The starting design was a 113-residue nanobody (VHH) that set its three CDR loops against strands and neighbouring helices of its target, the putative bacterial regulatory protein DESAMIL20_588.

Target sequence: MKICVNIGFGSIVNKERVIAILSPDSTPIKKLKDEFKNTGKIIDATKGKKTRAILITDSGHIIMSAIAPQTLAERINET

Starting design: DVQLVESGGGLVQPGGSLRLSCAASESSLSGILMAWYRQGPGEQRELVAVINSRGYTLYADSVKGRFTISRDNAKNMVYLLMSNLRPEDTAVYYCNREYGGPWGQGTQVTVSS

This is the structural model for those sequences.
């Protein structure tokens, strides 16, 4: 079972800890803002490139990735 | 790919409850990020709730406190318990993997007095 997923530029996440994959342009901007204020835990895995996806984890972290959301979902849901 | 069938929709009065079911037939849902989406009349499909393999959940603000997503990996099912339903919850509800493949037919929920 593959448990670690590459989220760009060598950054790795435990796929079992991801709850949601959001587009930065998606409707739940309010939800993203509230999560940021509540946790204060933001991980920038973009290396300065355009953020393509926002990962929400069960630890309350928000992770920014330059990898497209569908690509991340495929990697996380890979069986 | 996973074949998903939604069921449990219907006509209900405001304030009522419904439990939606999502059954997978060809592959296990275990380990898969699962979600419920809905599409109201003339609207784009929107994310309602998500659940990960460990059972952690996240909800759209519009449904927090009223809807509960759950999963039963042994039965290969995902559920959406909807309480205190409002007319604006009227939509076709779909389950899928987050950013997943083809959509099923969905199940219609109509909240009308």
């Amino acid at each position: 079972m593959k448990i670690c997923v590459n989220i760009g530029f060598g950054s790795i996440v435990n796929k079992e800890r991801v709850i949601a994959i959001l587009s930065p342009d998606s409707t739940p901007i309010k939800k993203l803002k509230d999560e940021f204020k509540n946790t204060g835990k933001i991980i920038d895995a973009t290396k300065g490139k355009k953020t393509r996806a926002i990962l929400i984890t069960d630890s309350g972290h928000i992770i920014m990735s330059a990898i497209a959301p569908q690509t991340l979902a495929e990697r996380i849901n890979e069986t | 790919d996973v074949q998903l069938v939604e069921s449990g929709g219907g006509l209900v009065q405001p304030g009522g409850s419904l439990r939606l079911s999502c059954a997978a037939s060809e592959s296990s849902l275990s380990g898969i990020l699962m979600a419920w989406y809905r599409q109201g009349p003339g609207e784009q499909r929107e994310l309602v709730a998500v659940i990960n393999s460990r059972g952690y959940t996240l909800y759209a603000d519009s449904v927090k406190g009223r809807f509960t997503i759950s999963r039963d990996n042994a039965k290969n099912m995902v559920y959406l318990l909807m309480s205190n339903l409002r007319p604006e919850d009227t939509a076709v509800y779909y389950c899928n993997r987050e950013y997943g493949g083809p959509w099923g037919q969905g199940t219609q929920v109509t909240v009308s007095s």

All structures and effects on binding were computed, not measured. Residues are numbered sequentially along each chain, without an antibody scheme, and belong to the binder unless marked as the target's.

In CDR1, L33 nestled among target V18, I19, I21 and I76. In CDR2, N52 hydrogen-bonded to the backbone of target E16 and V18, while V50, Y56 and L58 covered the patch around target I19 and I56. In CDR3, E98 and Y99 both hydrogen-bonded to the backbone of target I21. Each variant was built from, and compared with, the best design so far, called the template.

## Variant 1: I32N/S53F

I32N/S53F improved predicted binding and became the template. N32 stayed against target N77, and its amide added a hydrogen bond to the backbone of target E78, as did the backbone of G31. F53 lay against target K15 and E16, where serine had only grazed the latter. Either change could have supplied the gain.

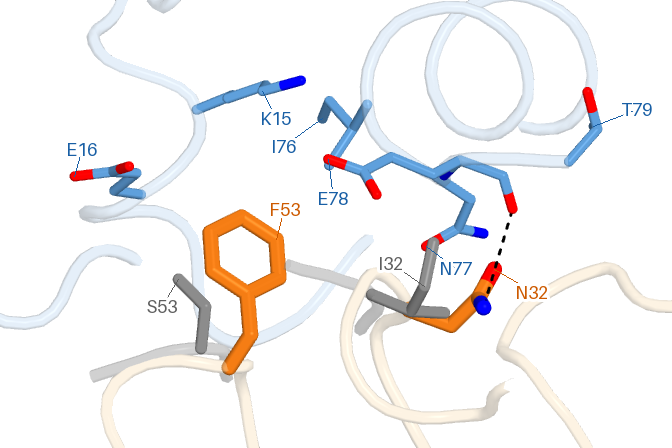
I32N/S53F near target K15, E16, N77 and E78, with old side chains in gray, new ones in orange and target residues in blue. Only one of the repeated predictions is pictured each time, with dashes for its possible hydrogen bonds; some don't hold up in repeat predictions, and the text doesn't count them.

## Variant 2: Y99F

Y99F reduced predicted binding. Removing the hydroxyl eliminated hydrogen bonds to the backbone of target I21 and S23. The ring still met target I21 and P69 but no longer rested against target Q70 and A73, suggesting that the hydroxyl also helped to seat it.

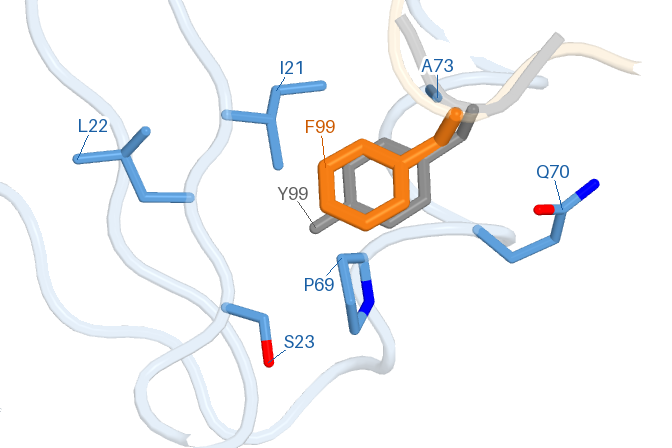
Y99F among target I21, S23, P69, Q70 and A73.

## Variant 3: L58Y

With L58Y, predicted binding was essentially unchanged, and the template was kept. Leucine had contacted target I56, and the larger tyrosine also reached target A20 and L22. The wider coverage brought no evident benefit by itself.

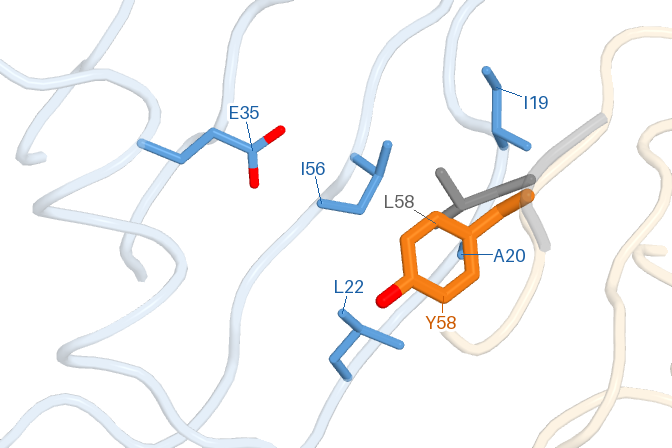
L58Y beside target A20, L22 and I56.

## Variant 4: T57A/R97L

T57A/R97L reduced predicted binding. Both positions only skimmed the target before and after, but G31 and N32 lost their hydrogen bonds to target E78, and F53 lost contact with target K15. One or both original residues may have supported the neighbouring loops.

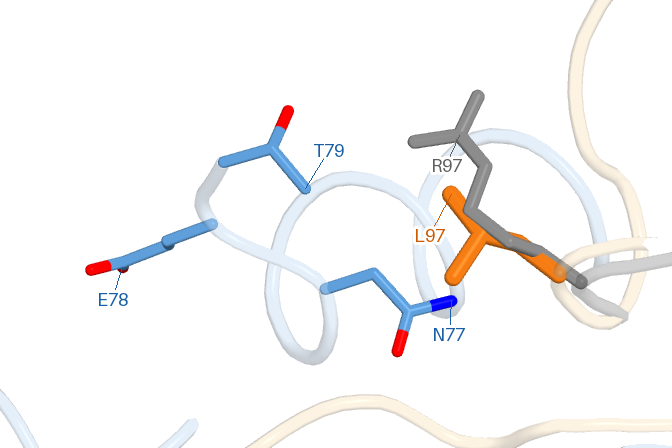
R97L near target N77, E78 and T79.

## Variant 5: Y56G/L58Y

Y56G/L58Y improved predicted binding, and both changes were carried forward. Glycine gave up the contacts of Y56 with target I19 and D58, while Y58 again spread across target A20, L22 and I56. Because L58Y alone had been neutral, removing the Y56 side chain appeared to matter, either in itself or by letting the new tyrosine settle better.

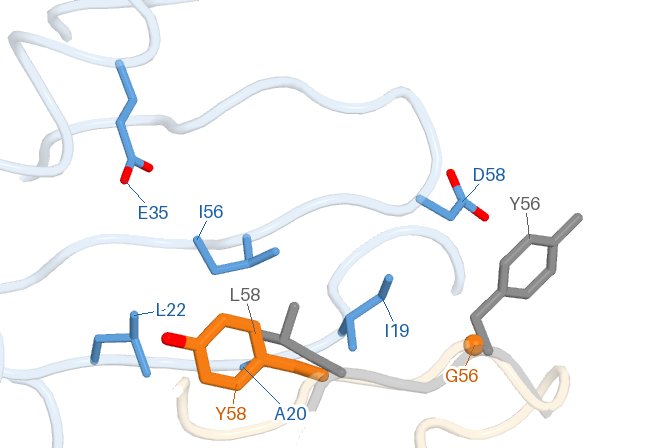
Y56G/L58Y beside target I19, A20, L22, I56 and D58.

## Variant 6: F53K

F53K greatly reduced predicted binding, and the complex could not be modelled reliably. Phenylalanine had leaned on target K15, E16 and I76. Lysine may have brought an unwelcome positive charge near target K15, although there were no dependable new contacts to confirm this.

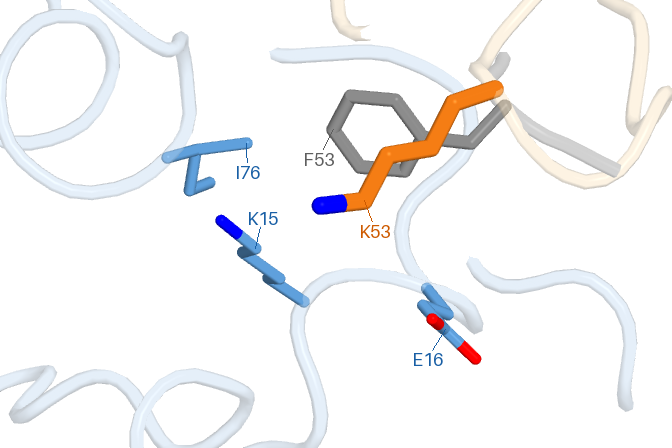
F53K laid onto the template's pose near target K15, E16 and I76.

## Variant 7: N32Y

After N32Y, predicted binding was sharply reduced, with no convincing placement of the binder. Isoleucine and asparagine had both fitted against target N77, so the aromatic ring was possibly too bulky for this site.

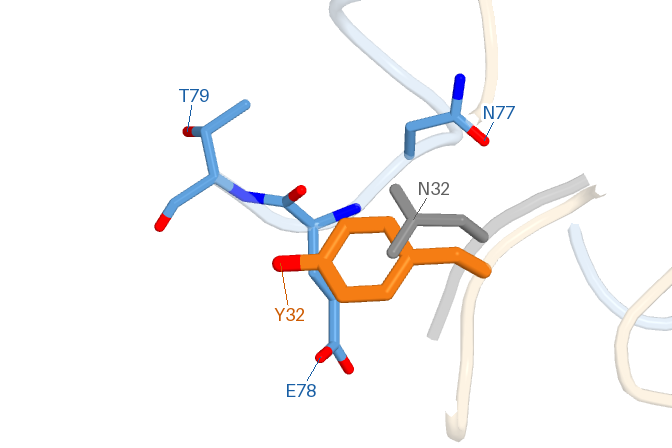
N32Y laid onto the template's pose beside target N77, E78 and T79.

## Variant 8: E98D

E98D greatly reduced predicted binding and left the binding mode uncertain. Glutamate had run along target A20 and I21 and hydrogen-bonded to the latter's backbone. Aspartate keeps the charge but is one methylene shorter, which pointed to insufficient reach.

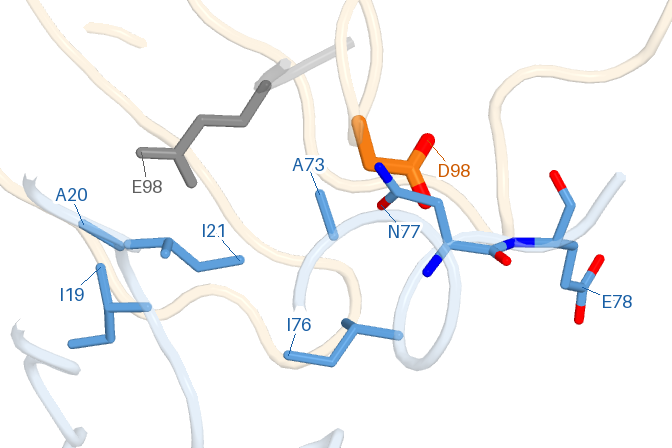
E98D laid onto the template's pose near target A20, I21 and N77.

## Variant 9: R54L/E98W

For R54L/E98W, predicted binding was severely reduced, and no reliable complex emerged. R54 had touched target E16, close to the like charge of target R17. Any relief of that repulsion may have been outweighed by forcing tryptophan into the space beside target A20 and I21, but neither change was tested alone.

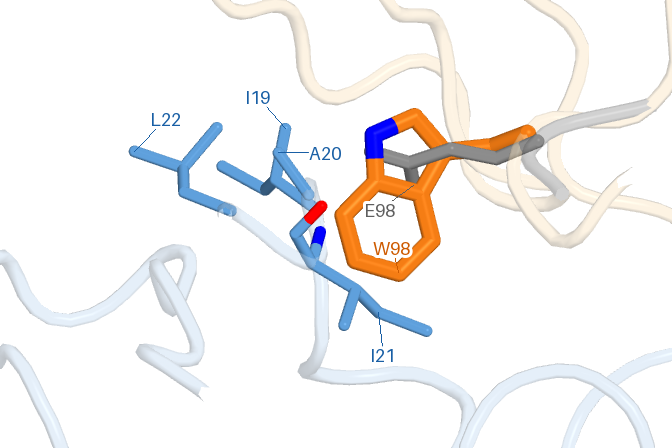
E98W laid onto the template's pose along target I19, A20, I21 and L22.

## Variant 10: L33M/Y99N

L33M/Y99N reduced predicted binding, and the binder shifted. Position 33 moved from target V18, I21 and I76 to target A20 and L22. The short N99 lost the tyrosine's hydrogen bonds and merely brushed target P69. A new salt bridge between E46 and target K31 apparently could not compensate for disturbing both anchors.

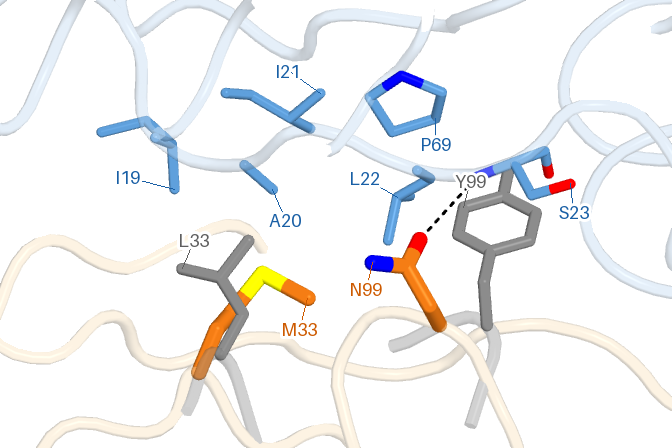
L33M/Y99N near target A20, I21, L22 and P69, with the template laid onto the variant's pose.

## Variant 11: L33P/Y99R

With L33P/Y99R, predicted binding was greatly reduced, and the binder could not be placed with confidence. L33 had hydrogen-bonded through its backbone to target N77, an arrangement that proline, which is rigid and lacks a backbone NH, could disrupt. Arginine also replaced the ring beside target I21 and P69, so both changes may have contributed.

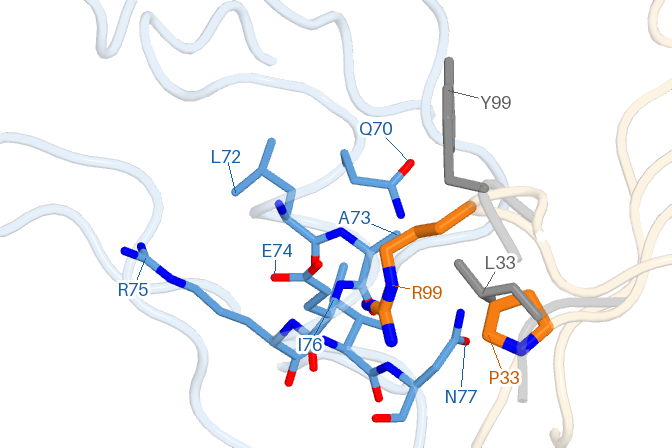
L33P/Y99R laid onto the template's pose near target Q70, A73, I76 and N77.

## Variant 12: N52T/Y99F

N52T/Y99F sharply reduced predicted binding and gave no trustworthy structure. Y99F had already been unfavorable in an earlier template. The larger loss here suggested that the shorter, branched threonine also failed to reproduce the hydrogen bonds from N52 to the backbone of target E16 and V18.

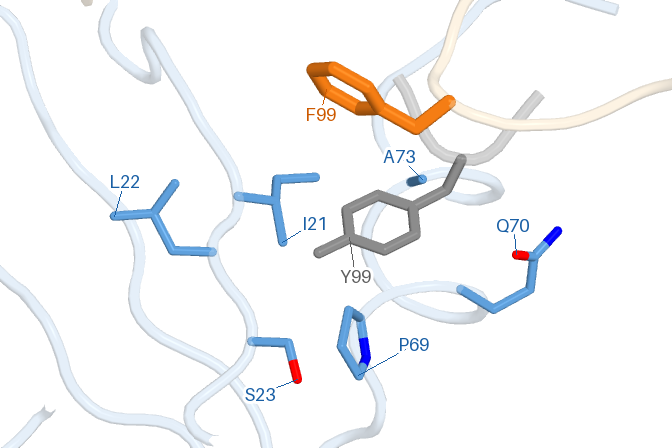
Y99F laid onto the template's pose near target I21, S23 and P69.

## Variant 13: E98H

E98H improved predicted binding and entered the template. Like glutamate, histidine lay along target A20 and I21 and hydrogen-bonded to the latter's backbone, so the contacts did not explain the gain. A largely neutral side chain with adequate reach may be easier to bury against this hydrophobic strand.

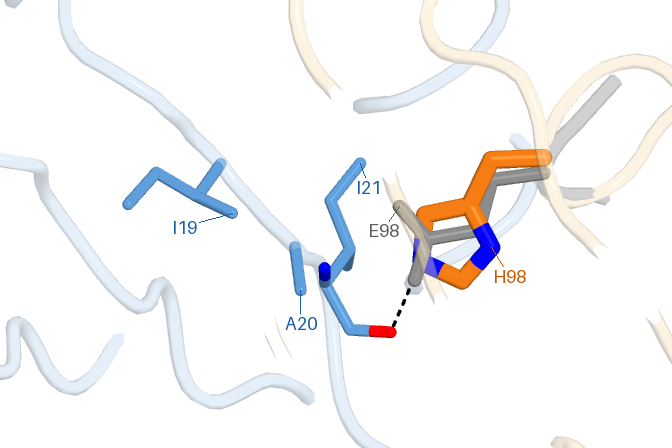
E98H beside target I19, A20 and I21.

## Variant 14: V50A/Y58V/Y99N

The combination V50A/Y58V/Y99N greatly reduced predicted binding. A50 touched target I19 instead of A20. V58 met target I19 and I56 but fell short of target A20 and L22, and N99 retained only a glancing contact with target Q70. Shrinking all three side chains probably left the interface poorly filled, besides removing the hydrogen bonds of Y99.

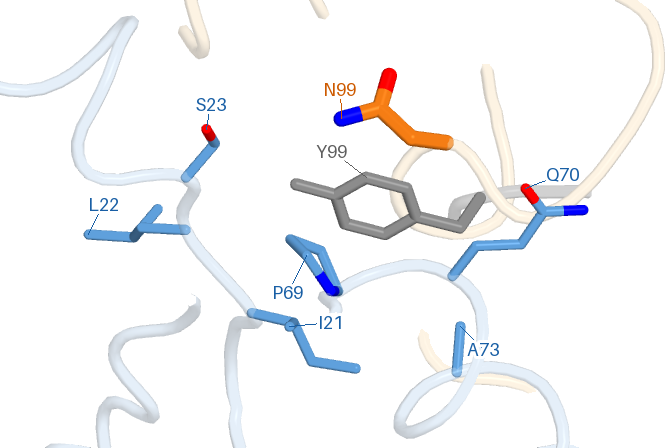
Y99N among target I21, P69, Q70 and A73.

## Variant 15: L29I/F53S/G101T

L29I/F53S/G101T improved predicted binding and became the template. Positions 29 and 101 had no consistent contact with the target before or after, and restoring S53 gave up the ring's packing against target K15, E16 and I76. The contacts did not account for the result, though an effect on loop shape was possible. F53 was evidently dispensable in this setting.

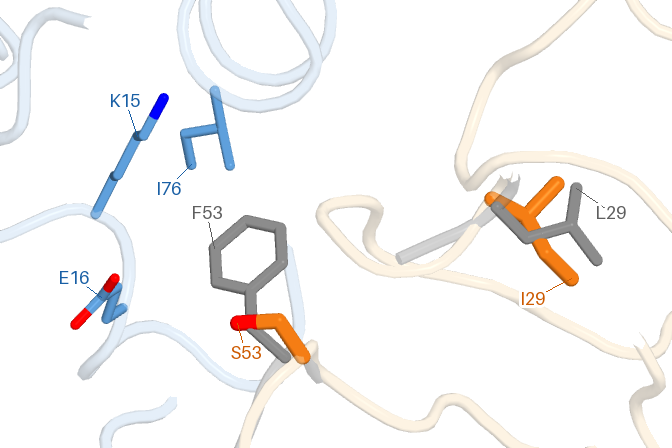
F53S and L29I, shown with target K15, E16 and I76.

## Variant 16: Y99R

Y99R reduced predicted binding and was not retained. Arginine preserved the hydrogen bond to the backbone of target I21 and the contacts with target I21, P69 and A73. At target Q70, it traded packing for a hydrogen bond from its own backbone. A flexible, charged chain probably suited this largely nonpolar site less well than a ring.

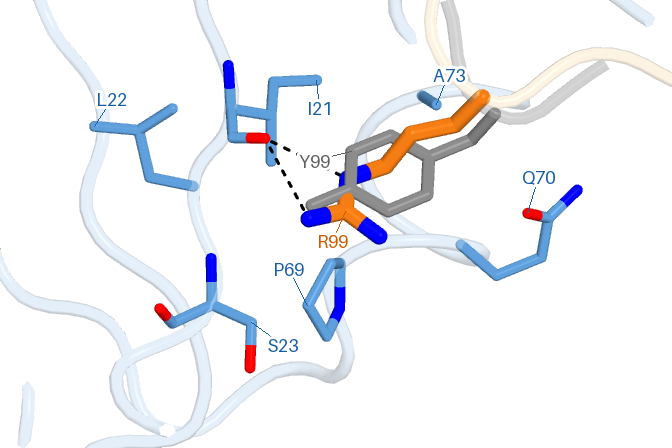
Y99R among target I21, P69, Q70 and A73.

## What the predictions favored

The best design was variant 15, which carried L29I/I32N/Y56G/L58Y/E98H/G101T relative to the start. Its predicted binding was greatly improved, and its interface was modelled with confidence.

Final design: DVQLVESGGGLVQPGGSLRLSCAASESSISGNLMAWYRQGPGEQRELVAVINSRGGTYYADSVKGRFTISRDNAKNMVYLLMSNLRPEDTAVYYCNRHYGTPWGQGTQVTVSS

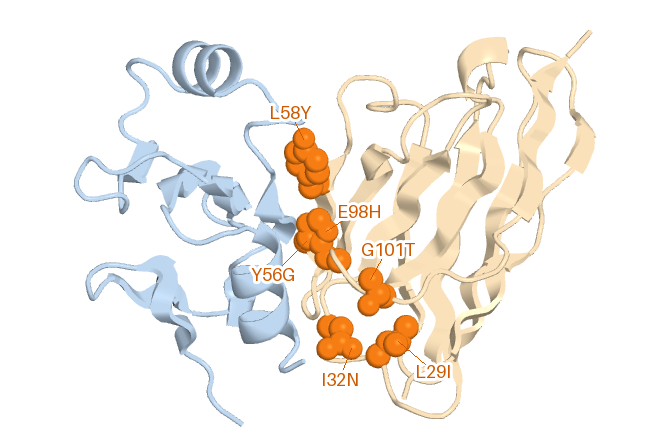
The whole final complex, with the target in pale blue, the binder in pale orange and side chains that differ from the start as orange spheres.

The predictions favored a binder that covered the hydrophobic strand from target I19 to L22 while hydrogen-bonding to exposed backbone in and just before it. Tyrosine at 99, offering both a ring and a hydroxyl, outperformed phenylalanine and arginine. Position 98 called for enough reach to bond to target I21, with histidine preferred over glutamate. The best designs also kept a hydrophobic L33, a hydrogen-bonding N52 and V50 against the strand, although these were only varied alongside other changes. A compact residue suited position 32, and tyrosine at 58 was favored when paired with glycine at 56.

The predictions argued against aspartate at 98, tyrosine at 32, lysine at 53, and shrinking positions 50, 58 and 99 together. Added contact alone was a poor guide, since a wider footprint could leave predicted binding unchanged and a smaller one could accompany an improvement.